The nanobody covered the active-site face of a bacterial thioredoxin, where an exposed tryptophan sits beside the catalytic cysteines, flanked by loops that offer backbone hydrogen bonds and acidic side chains.

Target sequence: MATLAQLLAGDQPVLVDFSAEWCGPCQMLAPVLKEIAREFSGRLTVITIDVDNPKNQTFAASQGVRSVPTLVLFHRGTPVWRATGYRPAAQLSRELRQQLSAIEHVAQE

Starting binder: EVQLVESGGGLVQTGDSLRLSCAASGSSFTFTYMAWFRQAPGKQRELVARVSSDGSTEYADFAKVRFTISRDTAKQTVYLQMSSLRPEDTAVYYCAVATDYQSYWGQGTQVTVSS

Co-folded model of the target and the binder:
Amino acid sequence: MATLAQLLAGDQPVLVDFSAEWCGPCQMLAPVLKEIAREFSGRLTVITIDVDNPKNQTFAASQGVRSVPTLVLFHRGTPVWRATGYRPAAQLSRELRQQLSAIEHVAQE
Amino acid sequence: EVQLVESGGGLVQTGDSLRLSCAASGSSFTFTYMAWFRQAPGKQRELVARVSSDGSTEYADFAKVRFTISRDTAKQTVYLQMSSLRPEDTAVYYCAVATDYQSYWGQGTQVTVSS
């Protein structure tokens, strides 16, 4: 299995959802992220990280995660976009299209 | 942005009591709940107790008899009164608050219960 670090360092961007089971807005965001994963299949990997699990807490802290849900988009190991709080699928899709377009332009240079 | 400051932790002996407090600042939002969580080394962070905006409370099974959560709505402060402490209560205790859109936690306060 690929480690989290290997996944984040790859060429395909990764959207990391920092989440907790007790978090109501995180529960509302879960179906939104399923829709995003379907829409951006082949362009984006979506993963969810449980911030209450001790194995994830150093990573979450390293990303400055102080609240949930927090979304961080990674490209080649580098965070390139972040957002906090629930948002509907149409909004998140628009935000991600902008970021993926920006990544693709930089890659062509 | 919400900031949370926990206090009241420390080293105590089996059978002792402690009172934890947590003040929330930097927010104009009404919280849907305020809560305490705890995490022992290598373990999942777990709910201890929660108090909702309507005053209703929820406790984990281990806390139902020995711990009491309360809040001071005017000060946006939540408290956890812990009684009859046992070594297995040793953990970092985290304050948490939630809005309709986001949930936050503090840095935590260490509680260590010696036998």

All structures and outcomes here were computed, so each statement about binding rests on a modelled interface and none on a measurement. Residues are numbered sequentially along each chain, without an antibody numbering scheme.

At the start, the binder's Y33, F37, S103 and W105 surrounded the target's W22. Its CDR3 loop ran past target residues S67 to P69 and T84 to Y86, while framework residues Q39, Q44 and R45 met the target's D50, V51, D52 and Q57. Mutations always refer to the binder, and each design was built on and compared with the baseline, the best design up to that point.

The first design combined F29S in CDR1 with A98R in CDR3, where neither original residue made steady contact with the target. Predicted binding fell sharply. The model could not place the binder with confidence, leaving no contacts to interpret. Either mutation may have disturbed a loop's shape.

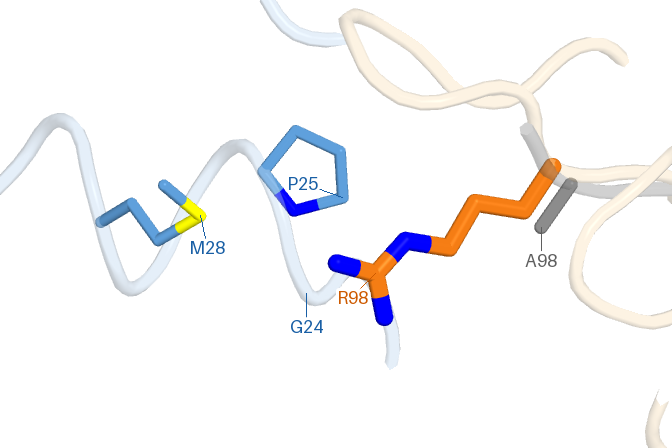
A98R near target G24, P25 and M28, with the old side chain gray, the new one orange and target residues blue. In every panel, a dashed line is a polar contact in that particular model; the text follows the consensus of the predictions, so the two can differ.

Next came A96P and Y101F in CDR3. A96 had no steady target contact, while Y101 shared a backbone hydrogen bond with the target's Y86. The pair strongly disfavored binding in the prediction, and again no reliable complex emerged. Proline lacks an amide hydrogen and may have disrupted the strand entering CDR3, though its effect was not isolated.

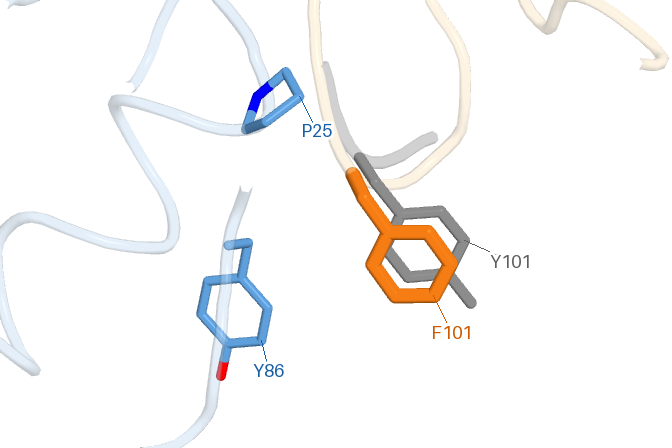
Y101F beside target P25 and Y86.

Y104F removed the hydroxyl from a CDR3 ring that lay against the target's S67. By the model, it probably left the binder holding more tightly, and it entered the baseline. F104 still rested on S67, while the binder's Q102 shifted from target S67, V68 and P69 toward G85. The hydroxyl seemed dispensable, perhaps because it cost something to bury.

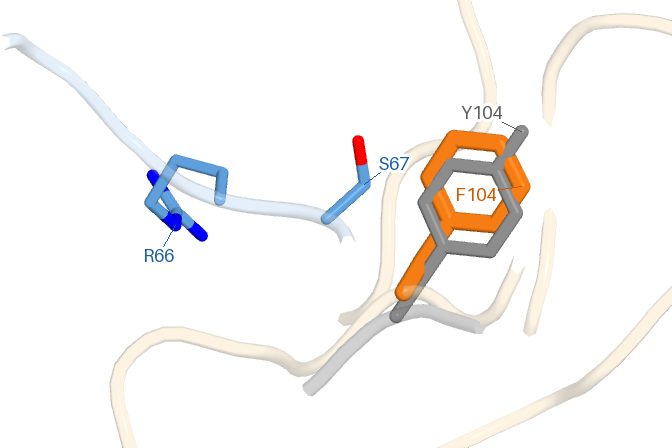
Y104F beside target R66 and S67.

Q102A and S103G shortened two CDR3 side chains. Q102 had hydrogen-bonded to the target's S67 and packed against G85, while S103 touched W22 and bonded to V68 backbone to backbone. With both included, the binder was predicted to outbind the baseline, and both were kept. A102 only brushed target P25, V68, P69 and G85, G103 retained the backbone bond, and the binder's Y33 regained a hydrogen bond to the W22 backbone. Smaller residues may have let the loop settle more comfortably.

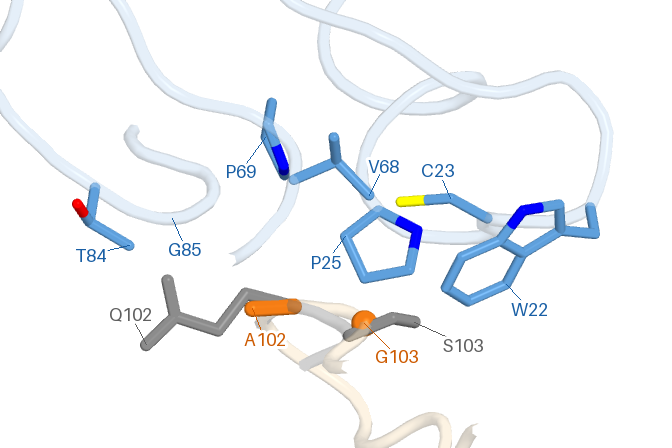
Q102A and S103G among target W22, P25, V68, P69 and G85.

Y33V in CDR1 was then joined by V97Y and T99F in CDR3. Y33 had bonded to the backbone of the target's W22, while V97 grazed W22 and T99 grazed P25. The modelled binder appeared to bind far less tightly. V33 had no steady contact, the new rings stayed peripheral, and the binder's Q44 lost target D50 and D52. The design apparently gave up useful contacts for bulk that found no partner.

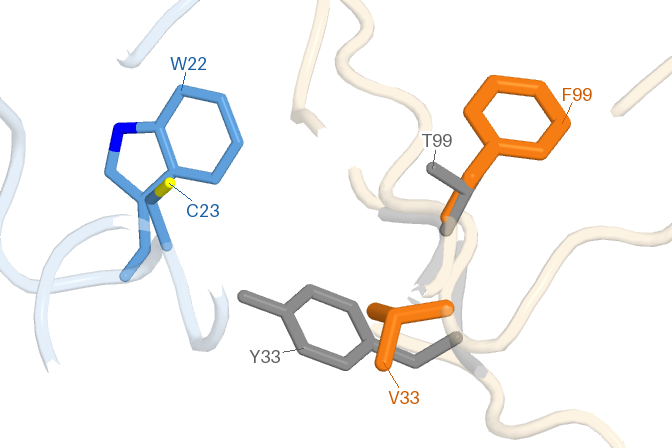
Y33V and T99F with target W22 and C23.

Y33W and F104H replaced the tyrosine bonded to the target's W22 backbone and the phenylalanine resting on S67. Predicted binding went up, and the pair joined the baseline. W33 packed against W22, while H104 both touched S67 and hydrogen-bonded to it. Histidine plausibly suited a serine by offering a flat ring with polar nitrogens, but the gain could have come from either mutation.

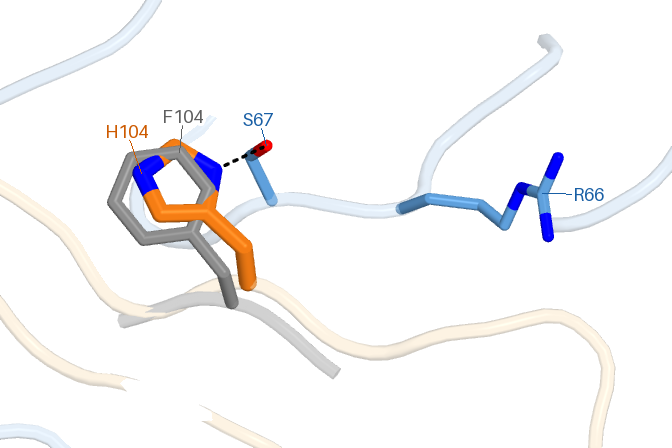
F104H beside target R66 and S67.

A102S and G103I altered the alanine lightly touching the target's P69 and G85 and the glycine bonded to V68. Together they disfavored binding in the model. S102 stayed in light contact, and I103 packed on target W22, C23 and P25. However, the binder's W33 left W22, and Q39 and Q44 lost their bonds to target D52 and D50. Isoleucine, branched next to the backbone, may have nudged the binder out of position.

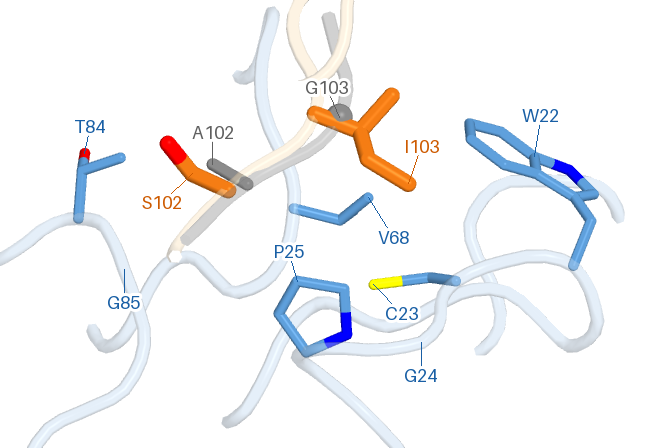
G103I and A102S among target W22, C23, P25, V68 and G85.

Y101V removed the ring from the residue whose backbone paired with the target's Y86. The prediction left the binder holding about as tightly, so the baseline stood. V101 kept that bond, although the binder's R45 lost one to target V51. Because the Y86 bond used only main-chain atoms, it apparently needed no aromatic ring.

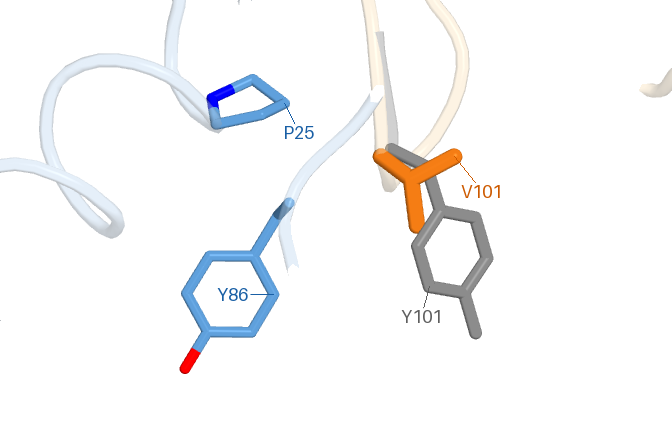
Y101V beside target P25 and Y86.

T99D, A102G and G103S followed. T99 had skimmed the target's P25, A102 had lightly touched the patch around P69 and G85, and G103 had bonded to V68. This combination was predicted to underperform the baseline. D99 remained marginal, G102 no longer reached G85, and S103 touched W22. The binder's H104 and R45 lost hydrogen bonds to target S67 and V51, which may have outweighed the new contact.

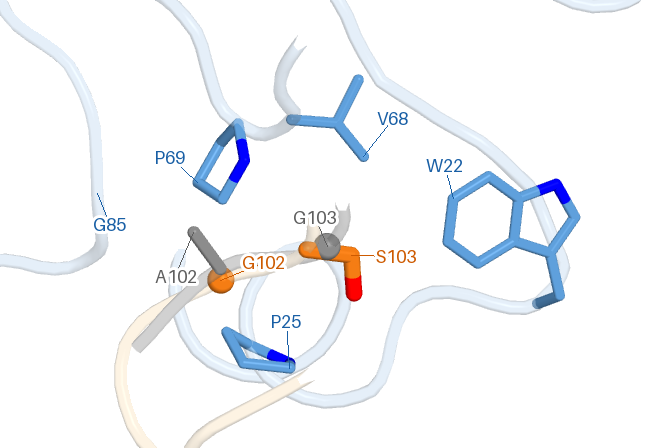
G103S and A102G among target W22, P25, V68, P69 and G85.

G103F and H104Y changed the glycine paired with the target's V68 and the histidine bonded to S67. In the model, the binder appeared to hold much less tightly. F103 packed on target W22 and V68, but the binder's W33 and F37 both lost W22. Y104 touched S67 and T84 without the hydrogen bond. A rigid ring at 103 may have displaced the tryptophan's existing partners.

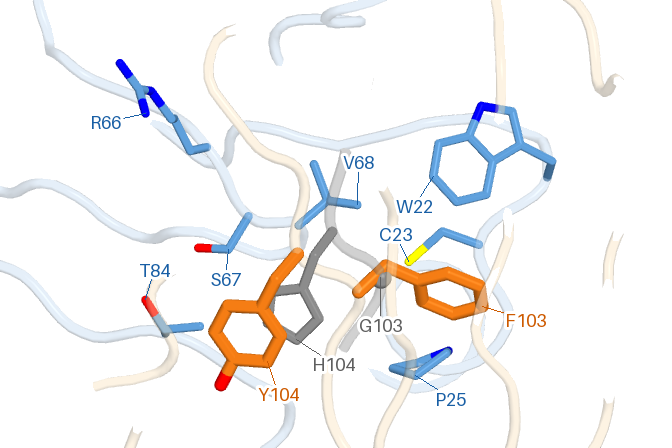
G103F and H104Y with target W22, S67, V68 and T84.

Y101L and G103S changed the two residues making backbone bonds to the target's Y86 and V68. Predicted binding stayed put, and neither was retained. Both bonds survived, with L101 now packing on Y86 and S103 on W22. Serine at 103 was evidently tolerable here, hinting that the earlier loss with G103S involved its companions, T99D or A102G.

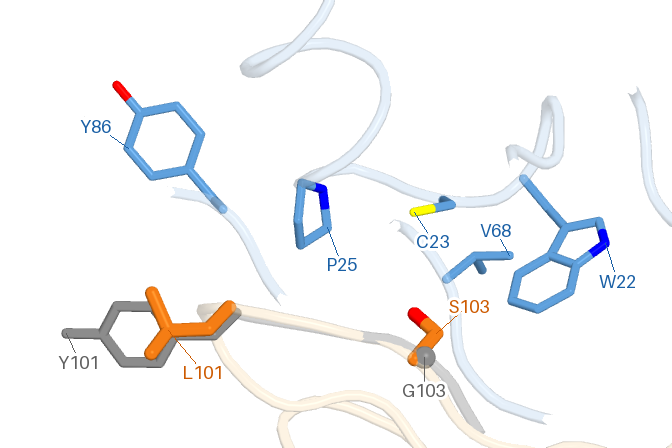
G103S and Y101L with target W22, V68 and Y86.

Y101F, A102G and G103R spanned those same backbone bonds to the target's Y86 and V68, plus the lightly touching alanine between them. Their computed influence on binding was about neutral. R103 formed a salt bridge with target D52, bonded to the E21 backbone and packed on C23, while the binder's L47, R50 and E58 closed on W22. Against that, F101 lost the Y86 bond, H104 its S67 bond and W105 its contact with W22. Gains and losses seem to have cancelled, and the baseline stood.

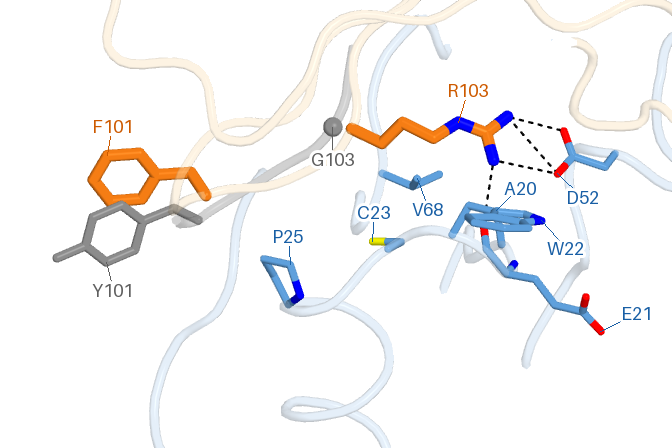
G103R and Y101F with target E21, W22, C23, D52 and V68.

Y101W, G103T and H104S replaced the residues hydrogen-bonded to the target's Y86, V68 and S67, respectively. The model indicated that they probably left the binder far weaker. All three bonds persisted, and W101 and T103 packed on Y86 and W22. Yet S104 no longer packed against S67, and the binder's Q39 and R45 lost backbone partners at target D52 and V51. A hydrogen bond alone may not have replaced the ring at 104.

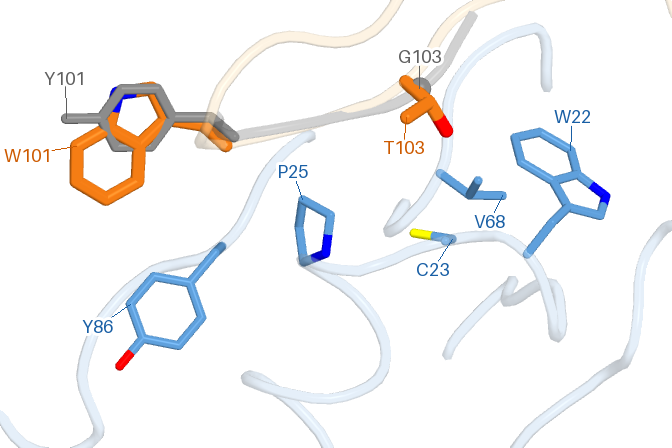
G103T and Y101W with target W22, V68 and Y86.

Y101H and G103Y again varied the backbone partners of the target's Y86 and V68. With them, the binder was expected to fall short of the baseline. Both bonds held and Y103 packed on W22, but the binder's W105 lost W22 and R45 lost its bond to target V51. As with phenylalanine, a ring at 103 seemed to compete for the tryptophan.

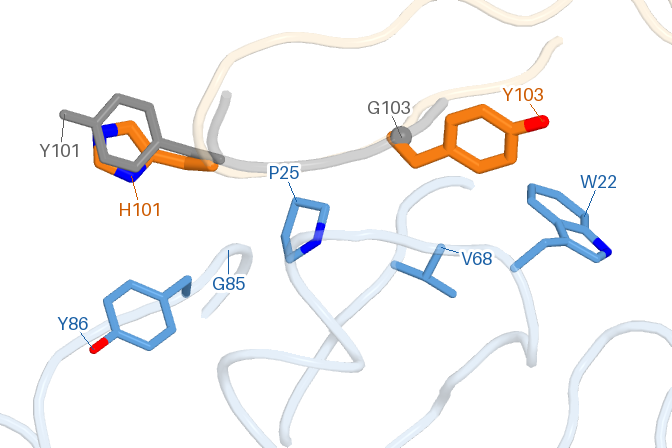
G103Y and Y101H with target W22, V68 and Y86.

A102V and G103R enlarged the alanine near the target's P69 and G85 and the glycine bonded to V68. Binding appeared far weaker in the prediction, which produced no dependable placement. Arginine had been accommodated beside G102, so crowding by valine, alone or together with arginine, was a plausible cause.

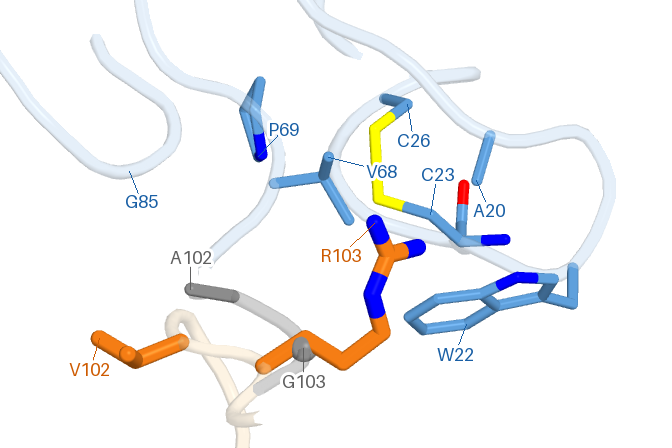
G103R and A102V laid onto the baseline pose, near target W22, C23, V68, P69 and G85.

D100M, Y101M and G103L came next. D100 had only grazed the target's P25, while Y101 and G103 made the backbone bonds to Y86 and V68. Predicted binding rose, and all three entered the baseline. M100 stayed peripheral, M101 added packing on Y86, and L103 nestled against W22, C23 and V68, with both bonds intact. The binder's L47 and R50 took over from W33 and W105 on W22, and W105 reached target A20. Flexible hydrophobic side chains may have fitted this nonpolar patch well, though no single mutation could be credited.

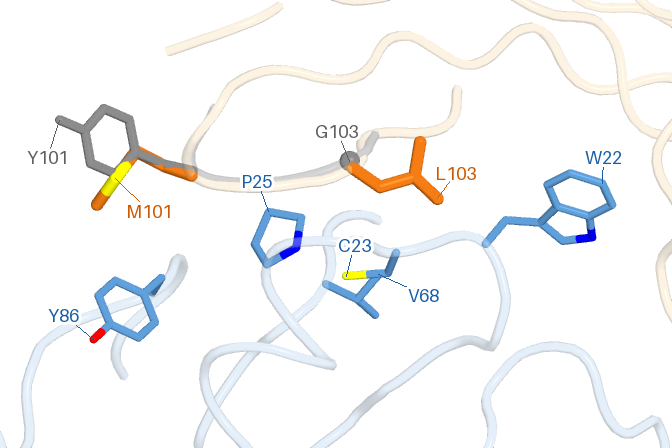
G103L and Y101M with target W22, C23, V68 and Y86.

R50T shortened the CDR2 arginine that now lay against the target's W22. On its own, it strongly disfavored computed binding. T50 made no steady contact, the binder's L47 also left W22, and Q39 and Q44 lost their bonds to target D52 and D50. Arginine's long chain and flat, charged tip suit a tryptophan ring, and that contact probably steadied the neighboring framework.

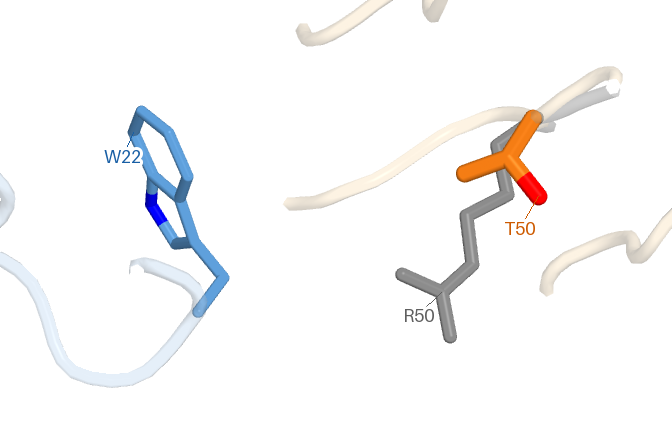
R50T beside target W22.

A102V and L103G changed the alanine brushing the target's G85 and the leucine packed on W22, C23 and V68. According to the model, they probably left the binder holding less tightly. V102 packed on G85, and G103 kept only the backbone bond. The binder's W33 and W105 returned to W22 as L47 and R50 withdrew, and H104 lost its bond to target S67. Leucine may have supported the newer arrangement, although valine could also have upset it.

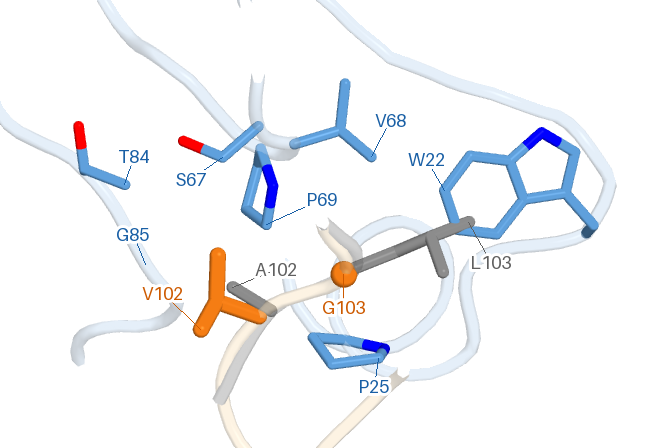
L103G and A102V with target W22, S67, V68 and G85.

E58M in CDR2 was paired with A102I. E58 had only skimmed the target's W22, and A102 had sat lightly against P25, V68, P69 and G85. The design was predicted to trail the baseline by a wide margin, and no convincing complex formed. Isoleucine may have crowded position 102, as suspected for valine, but E58M could not be ruled out.

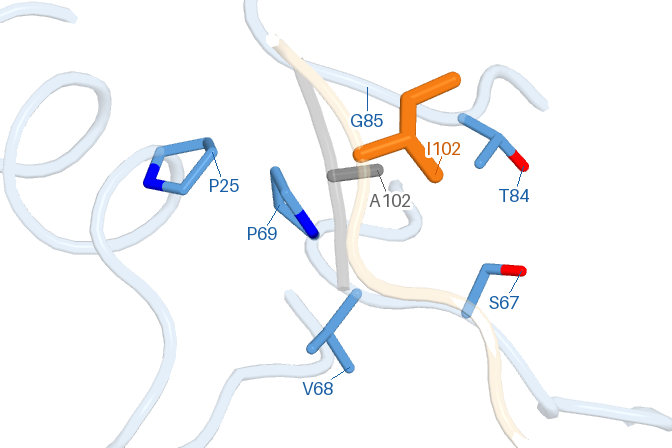
A102I laid onto the baseline pose, among target P25, V68, P69 and G85.

The best design overall was the one that introduced D100M, Y101M and G103L. Relative to the start it carried Y33W, D100M, Y101M, Q102A, S103L and Y104H, and it was predicted to bind far better, with a confidently modelled interface.

Best binder: EVQLVESGGGLVQTGDSLRLSCAASGSSFTFTWMAWFRQAPGKQRELVARVSSDGSTEYADFAKVRFTISRDTAKQTVYLQMSSLRPEDTAVYYCAVATMMALHWGQGTQVTVSS

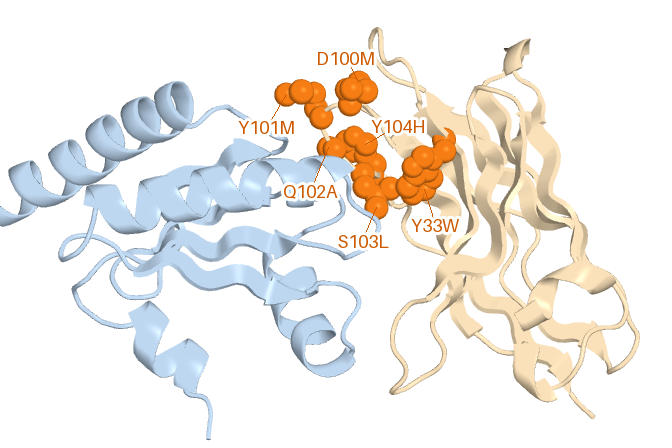
The whole final complex, with the target pale blue, the binder pale orange and side chains that differ from the start as orange spheres.

The predictions favored a binder that enclosed the target's W22, here with F37, L47, R50 and L103, and shortening R50 was costly. They favored a CDR3 whose backbone paired with target Y86 at position 101 and V68 at 103, with framework W105 bonding to R66 and packing on A20, V51 and V68. The binder's Q39, Q44 and R45 held the target's acidic D50 and D52, and weaker designs often lost part of that network.

Among binder side chains, the predictions favored alanine at 102, leucine at 103 and a compact ring at 104, preferably one that could also hydrogen-bond to target S67. Position 101 was more forgiving, with methionine in the best design. Valine or isoleucine at 102, and aromatic residues, isoleucine or threonine at 103, appeared only in designs with weaker predicted binding, though always alongside other mutations. Those are the choices to avoid first, along with any added bulk that wins a local contact by dislodging the binder from the target's W22 or D52.